# Fitting a minibinder to a DUF4347 domain

This site poses a problem of mixed chemistry. Aromatic and aliphatic side chains lie on exposed strands, next to loops bearing arginine, aspartate and asparagine. A binder has to cover the greasy patches while leaving the polar groups with partners, whether its own atoms or water.

The target is a DUF4347 domain-containing protein, possibly just one domain of it: MKGKSLLFAGKMVFTSGNISFMPKSGEKSLFASYIKNRSDIDPNGMYDVVAHGSWNEIEVASGGKNYRLDARHAAKLIRKQPGFKKAKAIRLLSCNTGSRDDGFAQHLANALGKPVYAPNMTIYCYPNGVYWISDNGRRGVFLKFIPGGIKHGRK

The starting design is a 63-residue minibinder: RRRRRYRFRIRDRDPDGRIYDYDIPDVARVEVHGNILYLYSADGSLVEIDLRRVISLRRERLD

Backbone model:
């Protein structure tokens, strides 16, 4: 891999990789296994974090158990990953982690010092790797959370 | 130097067959990679659209 801003040649230009915290097998592993079939390349240098999520926590599978981590603890794991430092932003492929202004995504952005994109509702992944943000007939989006934002509204 | 702003009006179908009609009202950056359209709004939100599943798409210049 050549330099931190690789031109596209089957790789994302500014991407540094991805990590999945989902189980390696069983029904709860399906999202992560499907996302590997995704054929697009994100040229914006996002680091993908795949995990079952909620408004304030993600699940981390380890040693056959699932642990619930808040953003500060999750940040410790993400920070250690190869390629995190080169990533321009984090993309959370994790349900509802952007559904609240003062939730997981904002706290993660604050802890990592990087922008975080997170779905404002449920995110589904289909066998071909296409993901879809929607709930109850409504189309959802990734919201962008900037480090240091909205903290004062909680404290 | 001033970037163009667009409104996108989209009708698409998810893999389960449900149809969505929606607007992305203030798009500042548009990218296509493979079959995916990336619409970055001025407010920082991002919509990723699978072009294979689009029924109709309209772009209107705002400025």

All structures and binding effects here come from computation, not experiment. Each trial mutates the best design so far and is compared with it.

## 1. Position 14

D14->N is expected to hurt. At this position on the binder's first strand, either side chain lies against target W132. The losses are nearby: binder D12 leaves W132, and binder D16 gives up its packing and hydrogen bond with target Y126. The aspartate may help hold the adjoining loop in shape.

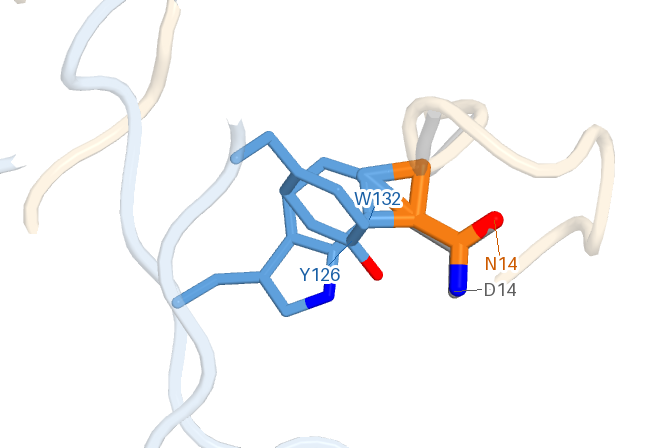
D14->N beside target Y126 and W132, with the old side chain in gray, the new one in orange and target residues in blue. Each close-up shows one of several predicted models, with close polar atoms joined by dashes; the text goes by what most predictions agree on, which may be fewer bonds.

## 2. Position 49

With I49->R, the design ranks far worse. The isoleucine, on the fifth strand, only grazes target R139. Arginine lies against that residue and hydrogen-bonds to the target's G140 backbone, but it brings two positive charges together. Binder Y22 also loses its hydrogen bond to R139, so repulsion and disturbed neighbors plausibly outweigh the gains.

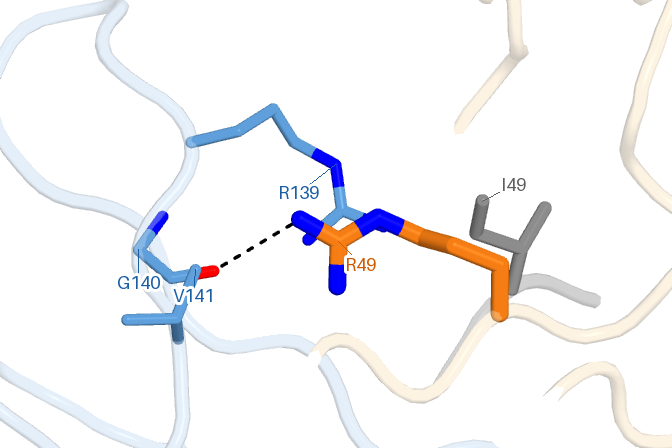
I49->R with target R139, G140 and V141.

## 3. Position 48

E48->L makes binding much less likely, by the model. This fifth-strand glutamate sits uncomfortably near target D40, but forms a salt bridge with target R91, hydrogen-bonds to Y131 and packs against Y131 and F142. Leucine keeps only F142, and binder L46 slips off that same ring. Leucine seems to surrender the polar contacts without fitting the aromatic surface in return.

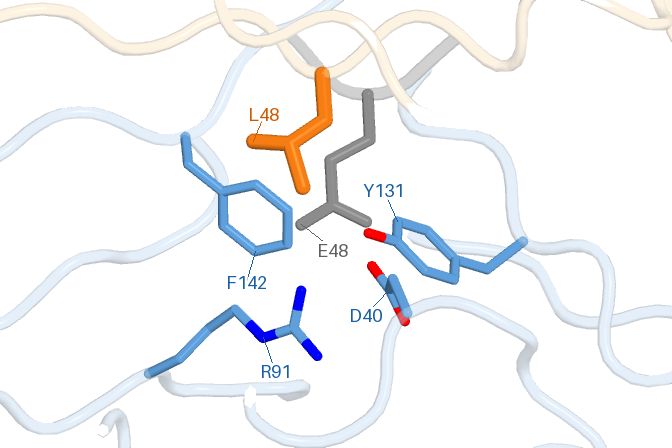
E48->L among target D40, R91, Y131 and F142.

## 4. Position 38

Y38->Q ranks worse. From the fourth strand, the tyrosine hydrogen-bonds to target D40, whereas glutamine bonds to target N44. The exchange is apparently unequal, perhaps because a rigid phenol serves the carboxylate better than a flexible amide serves the asparagine.

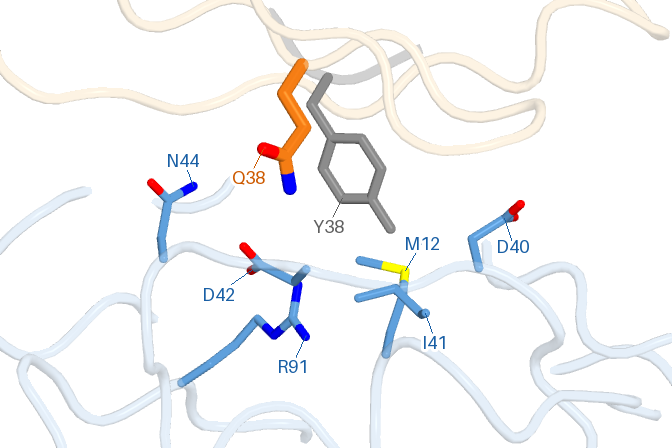
Y38->Q near target D40, N44 and R91.

## 5. Positions 38 and 52

The model expects Y38->E + R52->K to hurt. Glutamate cannot donate the hydrogen bond that tyrosine gives target D40, and it finds no stable partner. In a binder loop, lysine loses the arginine's faint contact with target N128 and V130. The effects cannot be separated, though both replacements of Y38 forfeit the D40 bond.

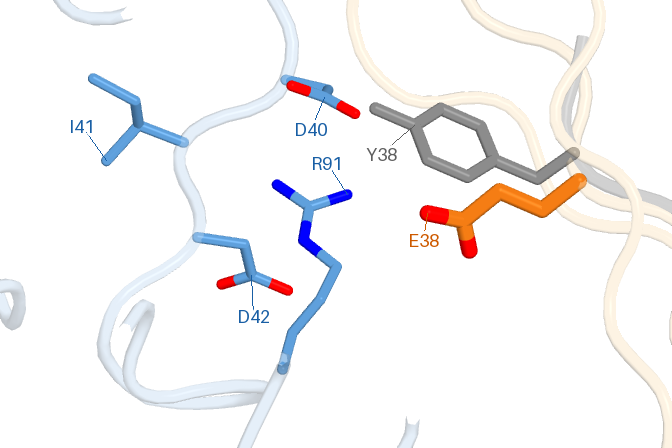
Y38->E near target D40, I41, D42 and R91.

## 6. Position 20

After Y20->T, the design is less likely to bind, by the model. This second-strand tyrosine spreads across target W132, S134, G137, R138 and R139, and hydrogen-bonds to S134. Threonine only brushes W132 and R139, and binder D16 comes away from target Y126. The short side chain probably cannot span this patch.

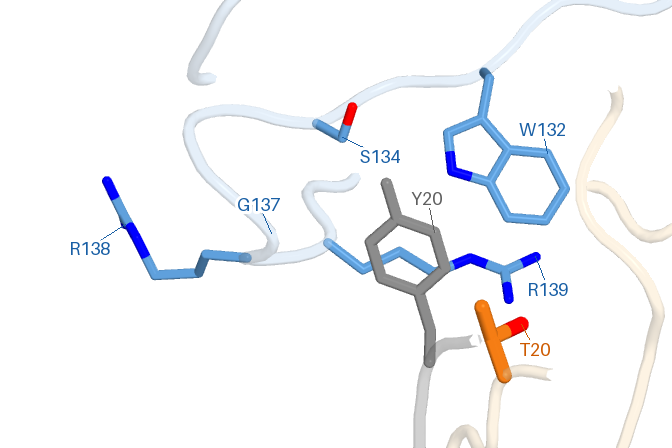
Y20->T facing target W132, S134, G137, R138 and R139.

## 7. Positions 46 and 53

L46->Y + R53->Y ranks better, and both mutations are carried forward. On the fifth strand, L46 packs against target Y117 and F142 and makes a backbone hydrogen bond with F142. Tyrosine retains all this, reaches target M46 and hydrogen-bonds to target R91.

In the binder's loop, R53 scarcely meets target W132, while Y53 lies on V130 and W132 and hydrogen-bonds to N128. Each tyrosine offers a ring to a nonpolar patch and a hydroxyl to its polar rim, but the trial cannot divide the credit.

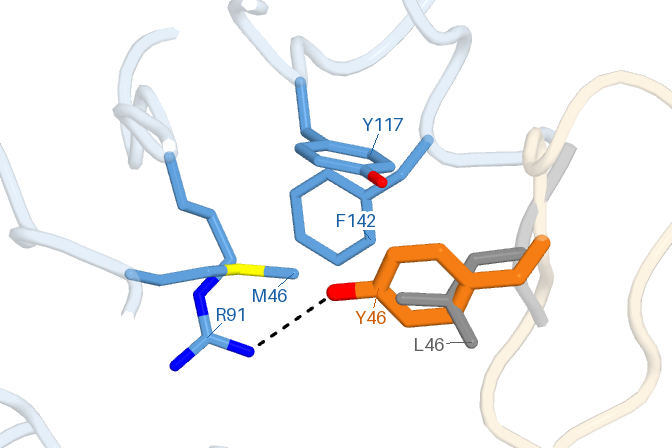
L46->Y with target M46, R91, Y117 and F142.

## 8. Position 46

Y46->W is expected to hurt. Tryptophan preserves the backbone pairing and the packing on target M46, Y117 and F142, but merely rests against R91 where tyrosine hydrogen-bonds to it. The hydroxyl, which can accept a bond from arginine, seems more useful than a larger ring.

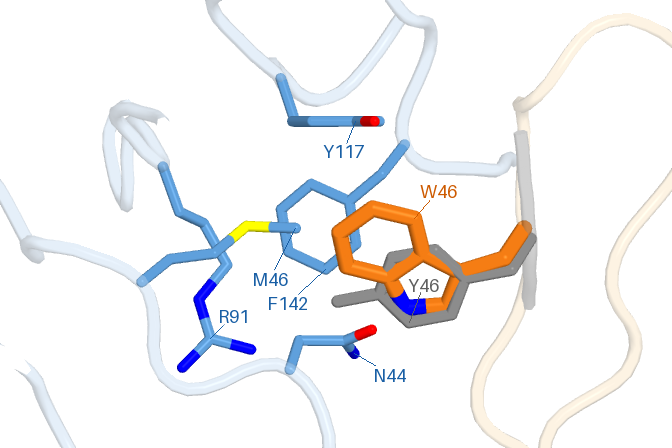
Y46->W among target N44, M46, R91, Y117 and F142.

## 9. Position 33

H33->Y leaves the ranking about where it is. In the best design so far, this third-strand histidine leans on target I41, and tyrosine leans on P43 instead. One nonpolar contact replaces another, so H33 stays.

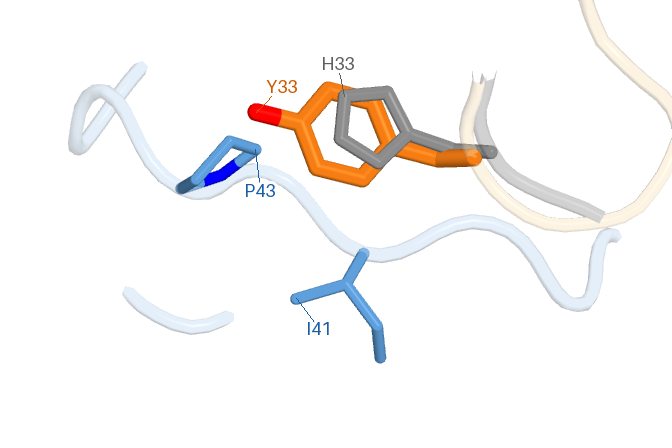
H33->Y beside target I41 and P43.

## 10. Positions 12 and 18

D12->L + R18->K ranks far worse. Leucine maintains the first strand's contact with target W132 but cannot replace the aspartate's salt bridge to R139. On the second strand, lysine loses the arginine's marginal contact with target N136 and G137. Binder Y20 also loses W132, R138 and its hydrogen bond to S134. The missing salt bridge is a reasonable suspect, although neither mutation is tested alone.

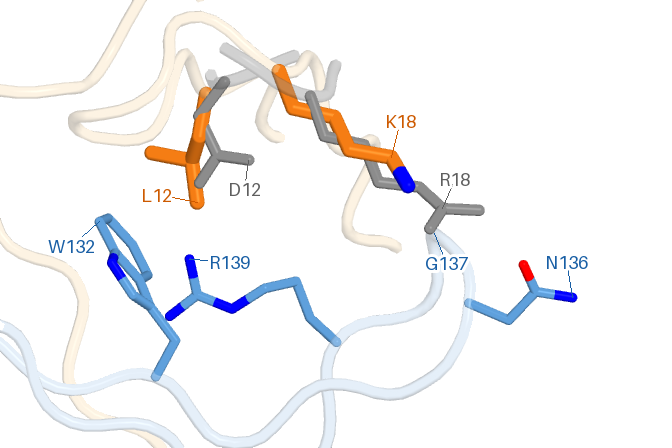
D12->L + R18->K with target W132, N136, G137 and R139.

## 11. Position 45

By the model, S45->V makes binding less likely. This fifth-strand serine sits against target L143 and hydrogen-bonds to the K144 backbone. Valine has no hydroxyl and contacts target V141 instead. New hydrogen bonds elsewhere, including one from binder G44 to the K144 backbone, apparently fail to compensate.

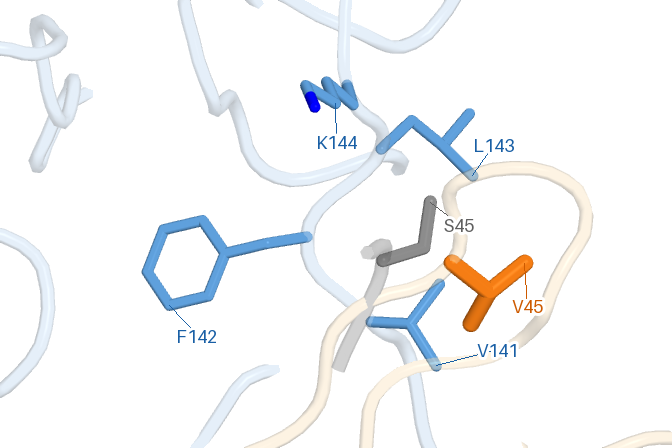
S45->V alongside target V141, F142, L143 and K144.

## 12. Positions 46 and 47

The pair Y46->A + V47->I ranks worse. Alanine keeps the backbone bond to target F142 and a contact with Y117, but loses the packing on M46 and F142 and the hydrogen bond to R91. Next door, isoleucine touches target V141 just as valine does. The visible losses are at position 46, suggesting that backbone pairing cannot stand in for the ring.

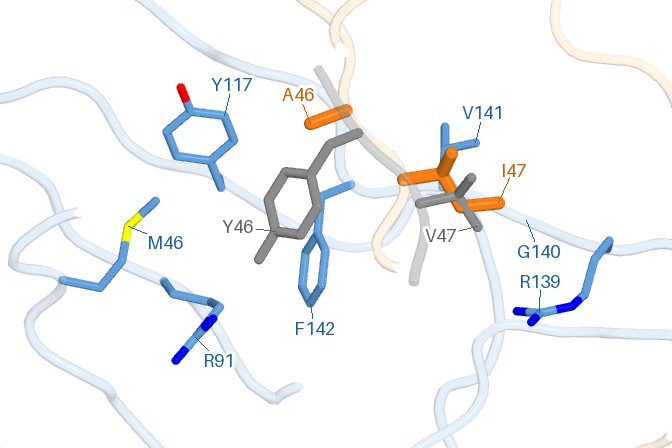
Y46->A + V47->I with target M46, R91, Y117, V141 and F142.

## 13. Positions 12 and 53

D12->Q + Y53->W is expected to hurt badly. Glutamine holds neither the salt bridge to target R139 nor the contact with W132. Tryptophan barely reaches target N128, giving up the tyrosine's hydrogen bond there and its packing on V130 and W132. Binder P15 and D16 also leave target W132 and Y126, respectively. Either mutation, or both, could be loosening this side of the interface.

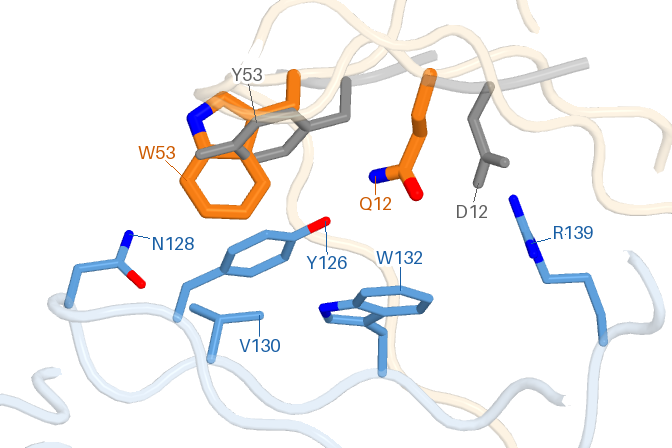
Y53->W + D12->Q around target Y126, N128, V130, W132 and R139.

## 14. Position 47

V47->I on its own ranks better and joins the best design so far. Valine packs on target V141, while isoleucine only skims R139, G140 and V141. Elsewhere, binder Y40 settles against target N44 and binder D50 against target V130. These contacts do not clearly explain the gain, though a small shift in seating might. The result points to Y46->A as the liability in trial 12.

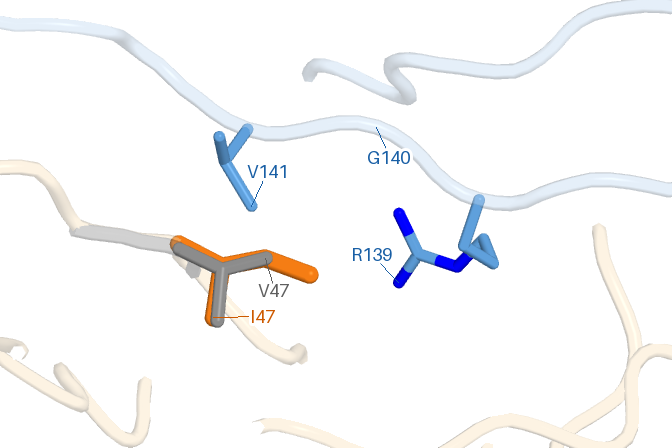
V47->I beside target R139, G140 and V141.

## 15. Positions 29 and 40

R29->A + Y40->H makes no appreciable difference to the ranking and is not kept. Alanine removes the third-strand arginine's slight contact with target N44. On the fourth strand, histidine only brushes N44, where tyrosine packs and hydrogen-bonds. These contacts appear to count for little.

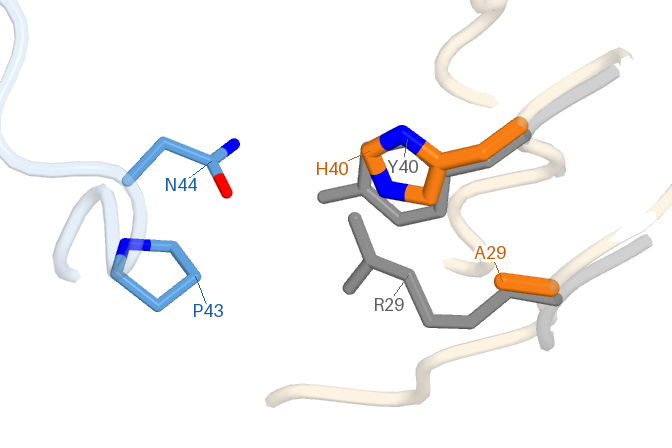
Y40->H + R29->A near target P43 and N44.

## 16. Position 10

With I10->V, predicted binding is essentially unchanged. Neither side chain makes lasting contact with the target from this first-strand position, so the interface has little reason to notice a missing carbon. I10 stays.

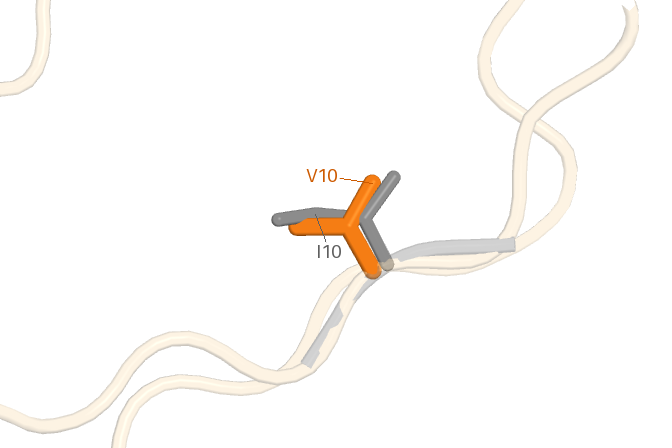
I10->V, with no target residue close enough to be drawn.

## 17. Position 48

E48->P is expected to help, and it is kept. In the best design so far, the glutamate forms salt bridges with target R38 and R91 and packs on Y131. Proline abandons the salt bridges, nestles against target Y131, I133 and F142, and hydrogen-bonds through its backbone to R139. Binder E31 also gains a hydrogen bond to target N44.

A charge is therefore not required here. Leucine, tried in an earlier background, reaches only F142, so the benefit probably comes from proline's compact shape and constrained backbone more than from hydrophobicity alone.

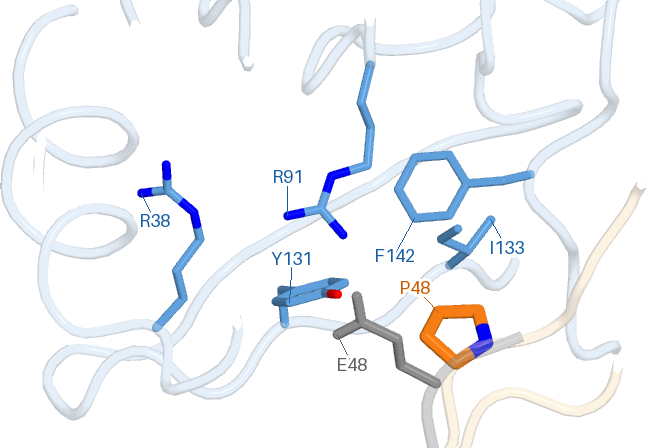
E48->P among target R38, R91, Y131, I133 and F142.

## What this target wants

The best design overall carries L46->Y + V47->I + E48->P + R53->Y. It ranks far better than the start, and its interface is predicted with confidence.

Its sequence is: RRRRRYRFRIRDRDPDGRIYDYDIPDVARVEVHGNILYLYSADGSYIPIDLRYVISLRRERLD

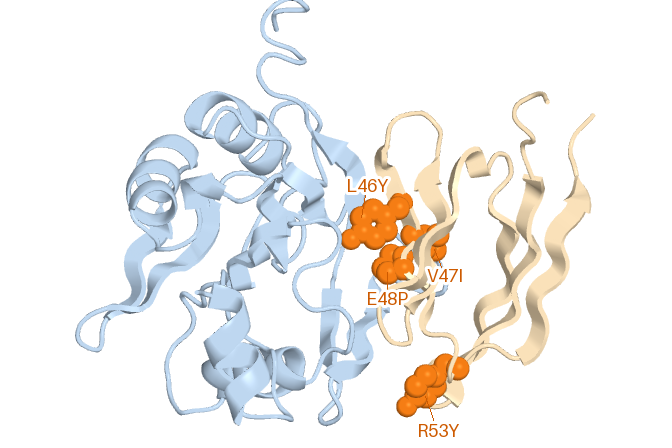
The final complex, with the target in pale blue, the binder in pale orange and the side chains that differ from the start as orange spheres.

The predictions favor a binder whose fifth strand pairs with the target backbone at F142 and fits closely on either side. That means serine at binder position 45 for the target's K144 backbone, and tyrosine at 46 to cover target M46, Y117 and F142 while bonding to R91. Isoleucine is preferred at 47, and proline at 48 against target Y131, I133 and F142.

Around target W132, they favor tyrosine at binder position 20 and aspartate at 14. Binder D12, paired with target R139, and binder Y53, bonded to target N128, also look worth keeping, though their evidence comes from double mutations. Across the site, binder Y38 supplies a hydroxyl for target D40. Binder positions 10, 29, 33 and 40 tolerate the changes tried.

The predictions argue against putting arginine at binder position 49 beside target R139, shrinking the tyrosines at 20, 38 or 46, and using tryptophan at 46 or leucine at 48. Extra bulk or hydrophobicity is no guarantee on this surface, where the favored side chains tend to cover a nonpolar patch while also meeting a polar group at its edge.